Editing a nanobody against holo-ACP synthase

The target was holo-ACP synthase from Mycoplasmatota, the enzyme that attaches the phosphopantetheine arm to acyl carrier protein.

Target sequence: MIGIDITKLSRFKNKTDAFLKKVLHPNELVLYNQLNNDEKIKFLATRWVIKEAIFKANNQKSSFSKLNIVKNKLKYWLIDNNEIIDHRFQISTSNDGDFVVAVVYLIDRR

Starting nanobody: QVQLQESGGGLVQAGGSLRLSCAASGSVTPLLFAGWYRQAPGKQREFVAISLLDITIYAGSVKGRFTISRDNAKNTVYLQMNSLEPEDTAVYYCNVRLGFKEYWGQGTQVTVSA

A model of the two together, with the target as the first chain:
């Protein structure tokens, strides 16, 4: 299963705390709060587009704040509730100018 | 259930060093998200350092002096504190985040004398 999504970085300027809590997992919020303003915009937009792509790949309706995305060695991973990387979700992103795109490949392991 | 035990605190002169340890036990997988916070008397608890995979983040007041590290085989997180100053005097707390659950240790006192 493959999901793809694209968004604009500029859509994520000046977001409220309520919006952040709806979109970001609590562990993502901890990291977000340590970033400067430009990094915050990119962080939020990137998590948004990845989470949209995840929903398209697995066809599930769950809240964005339940998905914990971590960047490690230039790659993004979905972390489960036991803090284990879910390797079934292969995630790639790209950005050019004001746009960021995410592709998610969900490996069906049954 | 996760239990955290801090150790390594104590009294040290300004300019000195201490190494804090936080051992995790119980139903623990490899620690991916662990950190250190501190609380001085009469102040709110403040962020010191976070370790998540290969990412480390430090509060500005400790950057360059403190180093967080971990040993996943021992489920232990460390805080190496160098060039200590009286302003670093606080109770230091270990924190581990697992999914939506957050765990805290009981704290270890660090006192830096002038």
């Amino acid at each position: 299963m493959i999901g793809i999504d694209i968004t604009k970085l500029s859509r994520f300027k000046n977001k409220t705390d309520a919006f952040l809590k709806k979109v970001l997992h609590p562990n993502e919020l901890v990291l977000y709060n340590q970033l400067n303003n430009d990094e915050k915009i990119k962080f939020l937009a990137t998590r948004w587009v990845i989470k949209e792509a995840i929903f398209k790949a697995n066809n599930q309706k769950s809240s964005f704040s339940k998905l914990n995305i971590v960047k490690n060695k230039l790659k993004y991973w979905l972390i489960d509730n036991n803090e284990i990387i879910d390797h079934r979700f292969q995630i790639s992103t790209s950005n050019d100018g004001d746009f960021v795109v995410a592709v998610v490949y969900l490996i069906d392991r049954r | 259930q996760v239990q955290l035990q801090e150790s390594g605190g104590g009294l040290v002169q300004a300019g000195g060093s201490l190494r804090l340890s936080c051992a995790a036990s119980g139903s623990v997988t490899p620690l991916l998200f662990a950190g250190w916070y501190r609380q001085a008397p009469g102040k709110q608890r403040e962020f010191v350092a976070i370790s998540l995979l290969d990412i480390t983040i430090y509060a500005g007041s400790v950057k360059g002096r403190f180093t967080i590290s971990r040993d996943n085989a021992k489920n232990t997180v460390y805080l190496q504190m160098n060039s200590l100053e009286p302003e670093d005097t606080a109770v230091y707390y270990c924190n581990v985040r697992l999914g939506f659950k957050e765990y805290w240790g009981q704290g270890t006192q660090v006192t830096v004398s002038a």

The site combined a helical stretch around target Asn27 to Gln34, a strand from Val70 to Asn72, and a loop containing Asn81 to Glu83. Numbering runs sequentially along each chain, without an antibody scheme. All structures and binding outcomes here were computed, and none came from measurement. Each trial edited the reference, meaning the best design so far, and was compared with it.

Trial 1, T29R/L98I, gave a much better predicted binder and became the reference. In CDR1, Arg29 hydrogen bonded to the backbone of target Asn82, as threonine had. In CDR3, Ile98 lay against target Glu83, as leucine had. These unchanged contacts did not explain the gain, and neither edit could be credited alone.

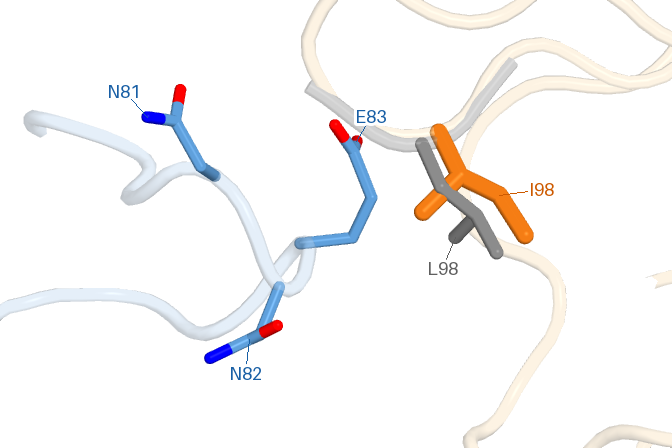
L98I beside target Asn81, Asn82 and Glu83, with the old side chain gray, the new one orange and target residues blue. Dashes in these pictures mark polar contacts in a single prediction; some don't hold up in repeat predictions, and the text doesn't count them.

Trial 2, I57L in CDR2, left predicted binding about the same, and the reference stayed. Isoleucine had only grazed target Leu31 and Gln34, whereas leucine settled against Leu31. Binder Arg29 also gained a hydrogen bond to Asn82, but these adjustments apparently added little.

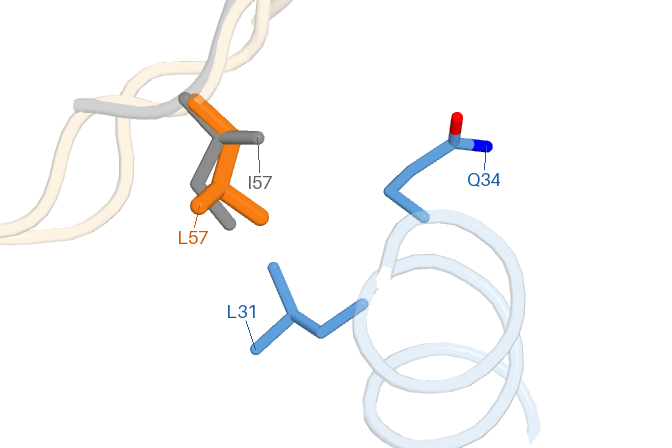
I57L with target Leu31 and Gln34.

In trial 3, L52Y/R97F had a strongly negative predicted effect and was dropped. Leu52 in CDR2 had rested on target Val70, while Arg97 in CDR3 had hydrogen bonded to Asn27 and lain against Asn27 and Val30. The variant could not be placed reliably on the target. Phenylalanine cannot supply arginine's hydrogen bond, a plausible cost, although the two edits were not separated.

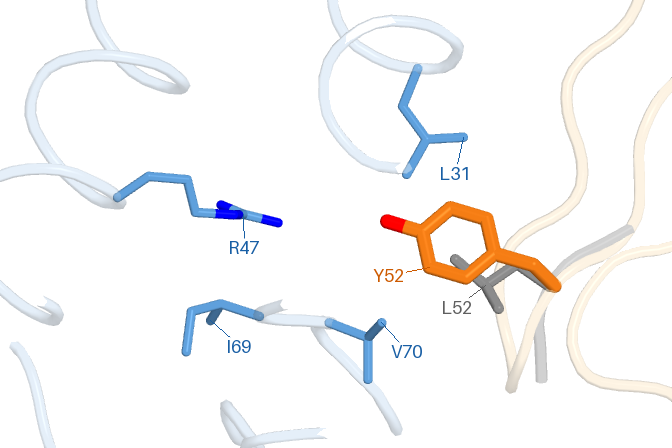
L52Y, overlaid on the earlier design's pose, with target Leu31, Arg47, Ile69 and Val70.

Trial 4, I57M, produced a better predicted binder and was carried forward. Where isoleucine had skimmed the target helix, methionine made contact with Leu31, Gln34 and Leu35. Its longer, flexible, unbranched side chain probably reached surface that neither isoleucine nor leucine could cover.

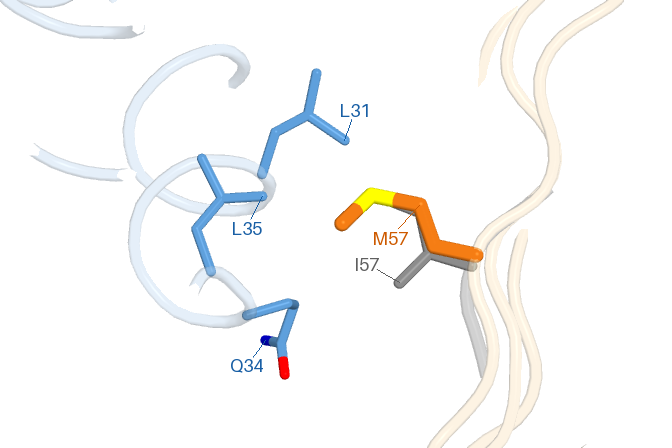
I57M with target Leu31, Gln34 and Leu35.

For trial 5, P30R/L52F, the predicted effect was strongly negative, so neither edit was kept. Pro30 in CDR1 had made no consistent contact, and arginine merely brushed target Asn82, Glu83 and Ile84. Phe52 added Leu31 to the existing Val70 contact, but three other CDR2 interactions disappeared: Ile50 with target Leu31, Ile55 with Lys71, and the backbone hydrogen bond from Asp54 to Asn72. The ring may have shifted CDR2, or losing proline may have loosened CDR1.

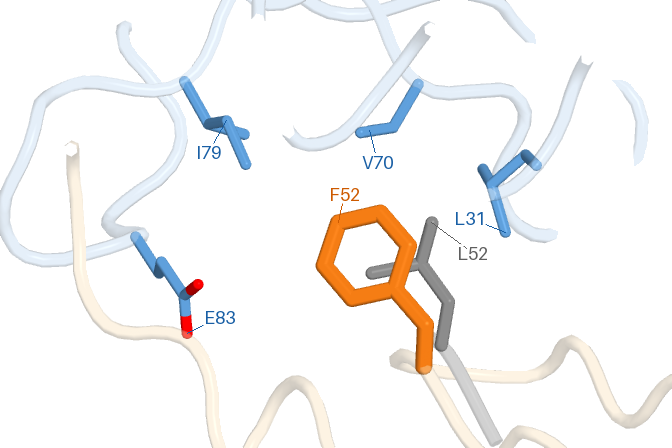
L52F with target Leu31, Val70, Ile79 and Glu83.

Trial 6, D54N in CDR2, made a poorer predicted binder and was set aside. Asp54 had lain against target Asn72, hydrogen bonded to it through its own backbone, and also bonded to the backbone of Lys73. Asparagine made a hydrogen bond to Asn72 and touched Lys73, but lost both backbone interactions. Since the two side chains are similar in size, the carboxylate's charge or bonding pattern seemed to matter.

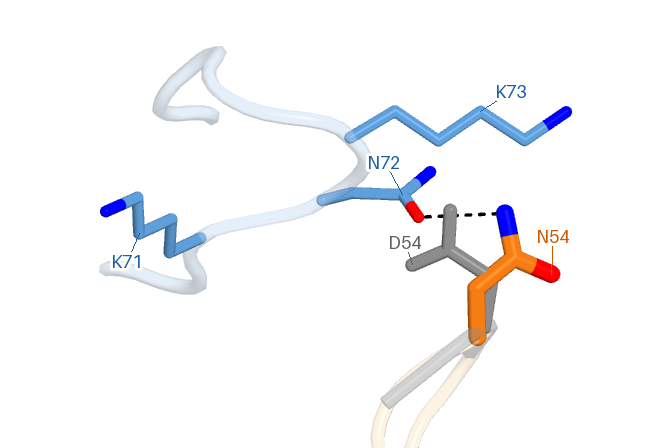
D54N with target Lys71, Asn72 and Lys73.

With L52E in trial 7, the predicted effect was roughly neutral, and Leu52 was retained. Glutamate still rested on target Val70, perhaps through its methylene groups. Elsewhere, binder Leu32 traded target Glu83 for Ile79, Gly99 lost a backbone hydrogen bond to Asn27, and Phe100 lost contact with Asn81. Position 52 evidently did not require a purely hydrophobic residue.

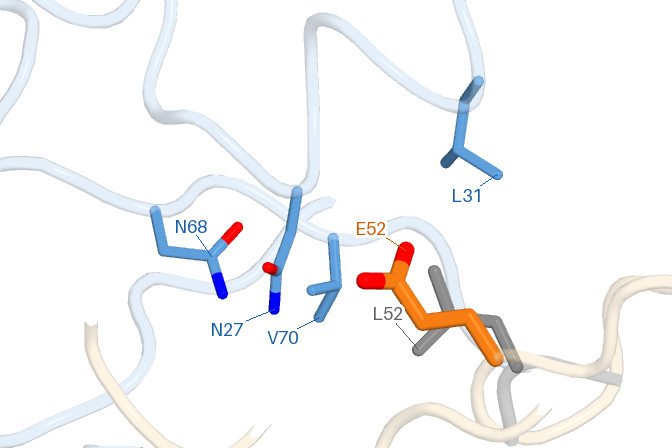
L52E with target Asn27, Leu31, Asn68 and Val70.

Trial 8, I50V/D54V, was a far poorer predicted binder and went no further. In CDR2, Ile50 had touched target Leu31, and Asp54 had engaged Asn72 and Lys73. No dependable bound arrangement emerged for the variant. Valine shortened the first side chain and removed the second's polar group, and either change could have contributed.

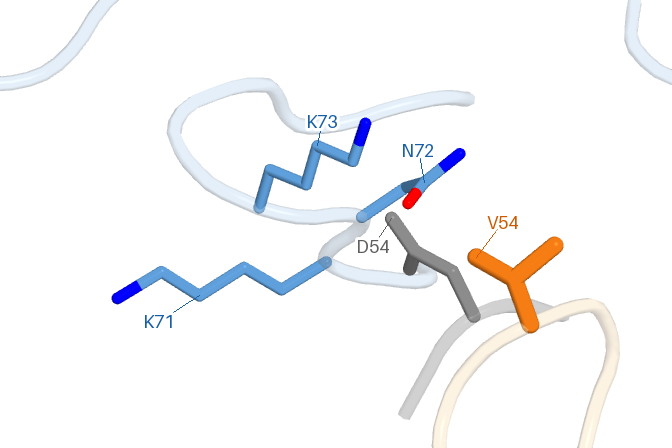
D54V with target Lys71, Asn72 and Lys73.

Trial 9, I98V, made no appreciable difference to predicted binding and was not adopted. Valine lay against target Glu83 just as isoleucine had, suggesting that the extra carbon was dispensable.

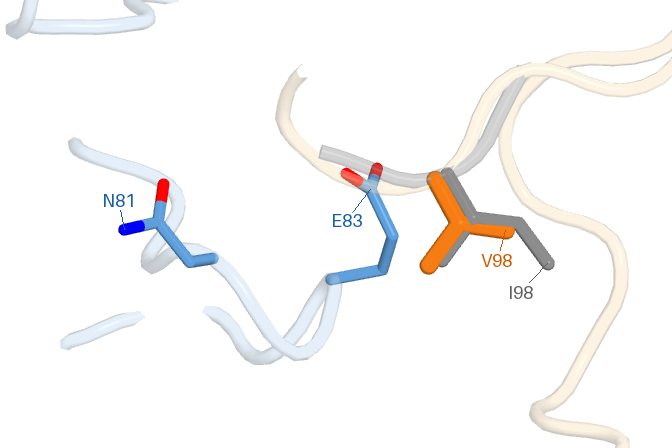
I98V with target Asn81 and Glu83.

The predicted effect of trial 10, F100V in CDR3, was sharply negative, and the reference stood. Phe100 had touched target His25, Pro26, Lys66 and Asn81, bridging separate stretches of the chain. Valine held no lasting contact. Binder Ile98 also lost Glu83, and Asp54 lost its backbone bond to Asn72, which suggested that the ring helped seat the whole nanobody.

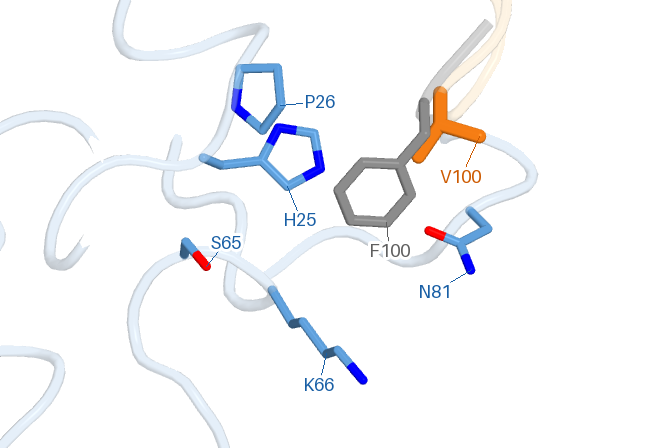
F100V with target His25, Pro26, Ser65, Lys66 and Asn81.

Trial 11, D54G, yielded a much poorer predicted binder and was discarded. Aspartate's interactions with target Asn72 and Lys73 gave way to a complex that could not be modelled with confidence. Glycine removes the side chain and frees the backbone, so it may have cost both a polar contact and the loop's shape. Together with D54N, this pointed to a need for aspartate itself.

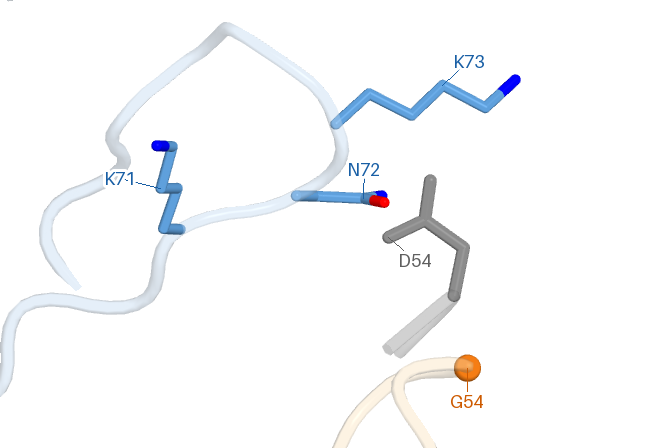
D54G with target Lys71, Asn72 and Lys73.

In trial 12, F100I was also a far poorer predicted binder, so Phe100 remained. Isoleucine only grazed target His25, leaving Pro26, Lys66 and Asn81 without this partner. As with valine, hydrophobicity alone seemed insufficient, and the ring's reach and flat face were the likely missing features.

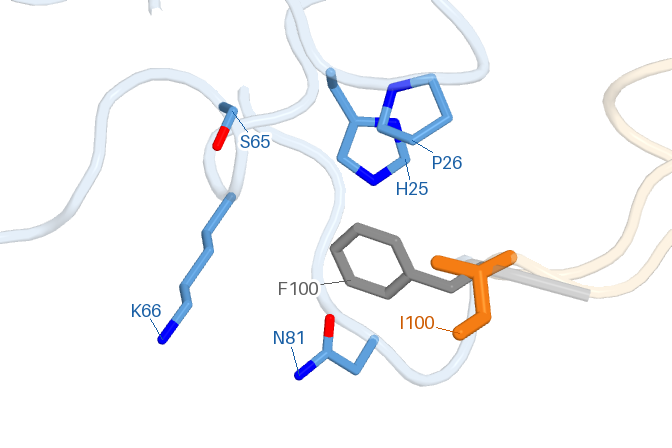
F100I with target His25, Pro26, Ser65, Lys66 and Asn81.

Trial 13, L52Y/I55Y, had essentially no predicted effect and left the reference in place. Tyr52 kept target Val70, added Leu31, and hydrogen bonded to Asn68 and Glu83. Nearby in CDR2, Tyr55 touched Leu31, whereas isoleucine had touched Lys71. The new contacts brought no net benefit, possibly because the edits offset each other. Tolerance of Tyr52 here cast suspicion on R97F in trial 3, although the surrounding sequence differed.

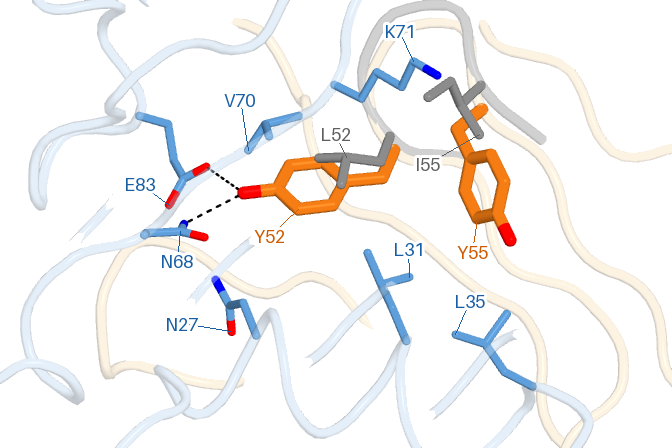
L52Y/I55Y with target Asn27, Leu31, Leu35, Asn68, Val70, Lys71 and Glu83.

For trial 14, F33Q/I98V, the predicted effect was heavily negative, and the pair was rejected. Phe33 in CDR1 had covered target Asn27, Val30 and Leu31, and Ile98 had touched Glu83. The variant's position on the target was uncertain. Because I98V alone had been neutral, F33Q was the likely cause, presumably because a flexible polar amide was a poor substitute for a ring on this largely hydrophobic patch.

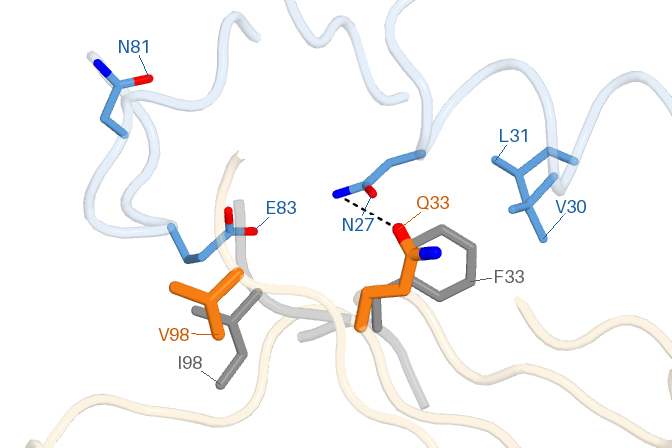
F33Q/I98V with target Asn27, Val30, Leu31, Asn81 and Glu83.

Trial 15, I55T, had a positive predicted effect and became the reference. Isoleucine had simply leaned on target Lys71, while threonine hydrogen bonded to its backbone. Threonine keeps the branched shape but adds a hydroxyl, which probably suited the exposed polar groups of this strand.

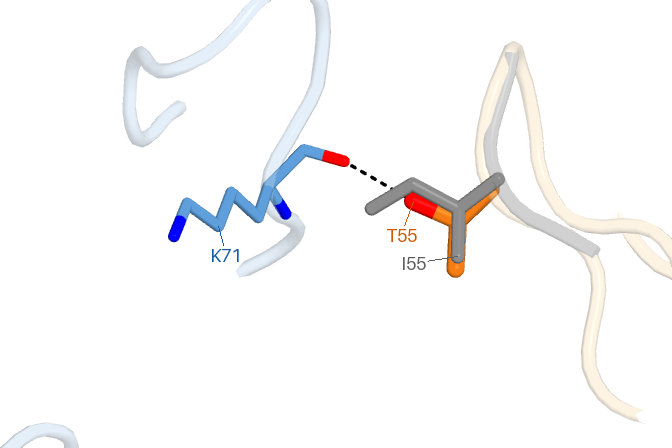
I55T with target Lys71.

Trial 16, L52P/M57F, gave a markedly poorer predicted binder and was not kept. Leu52 had touched target Leu31 and Val70, and Met57 had spanned Leu31, Gln34 and Leu35. Each replacement retained only Leu31. Binder Asp54 also lost its interactions with Lys73, and Gly99 its backbone bond to Asn27. Proline may have distorted CDR2, or the rigid ring may have fitted the helix less well than methionine.

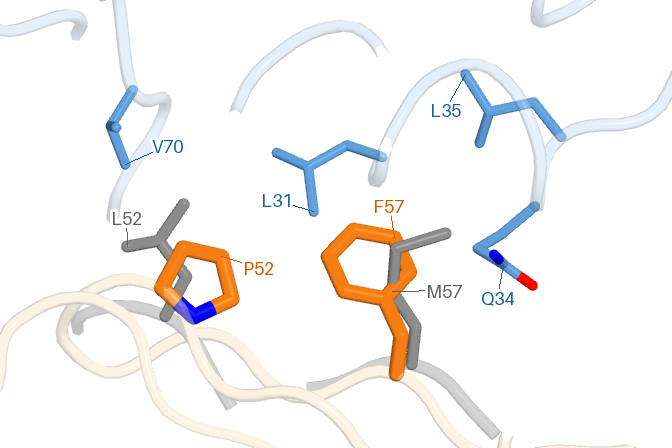
L52P/M57F with target Leu31, Gln34, Leu35 and Val70.

The best design overall came from trial 15 and carried T29R/I55T/I57M/L98I. It was a much better predicted binder than the start, with moderate confidence in its modelled interface.

Final nanobody: QVQLQESGGGLVQAGGSLRLSCAASGSVRPLLFAGWYRQAPGKQREFVAISLLDTTMYAGSVKGRFTISRDNAKNTVYLQMNSLEPEDTAVYYCNVRIGFKEYWGQGTQVTVSA

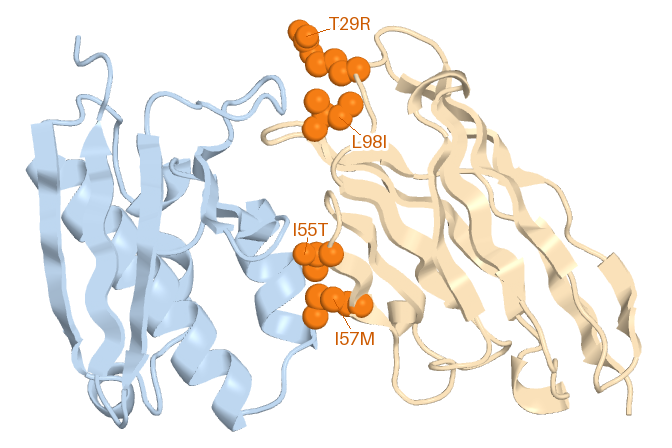
The whole final complex, with the target pale blue, the binder pale orange and side chains that differ from the start as orange spheres.

Against this target, the predictions favored aromatic rings at two binder positions: Phe100 among target His25, Pro26, Lys66 and Asn81, and probably Phe33 over Asn27, Val30 and Leu31. They favored a long, flexible hydrophobic residue at 57 to reach along the helix to Leu35. Near the strand they favored specific polar groups, with Asp54 engaging Asn72 and Lys73, and Thr55 bonding to the Lys71 backbone. Arg29 and Ile98 were favored as a pair beside target Asn82 and Glu83, with valine also acceptable at 98. Arg97, bonded to target Asn27, looked worth preserving, though it was never changed alone. Position 52 tolerated glutamate, and tyrosine alongside Tyr55, without gain. The predictions argued against branched aliphatic residues at 100, replacing Asp54 even with asparagine, glutamine at 33, and the combinations P30R/L52F and L52P/M57F.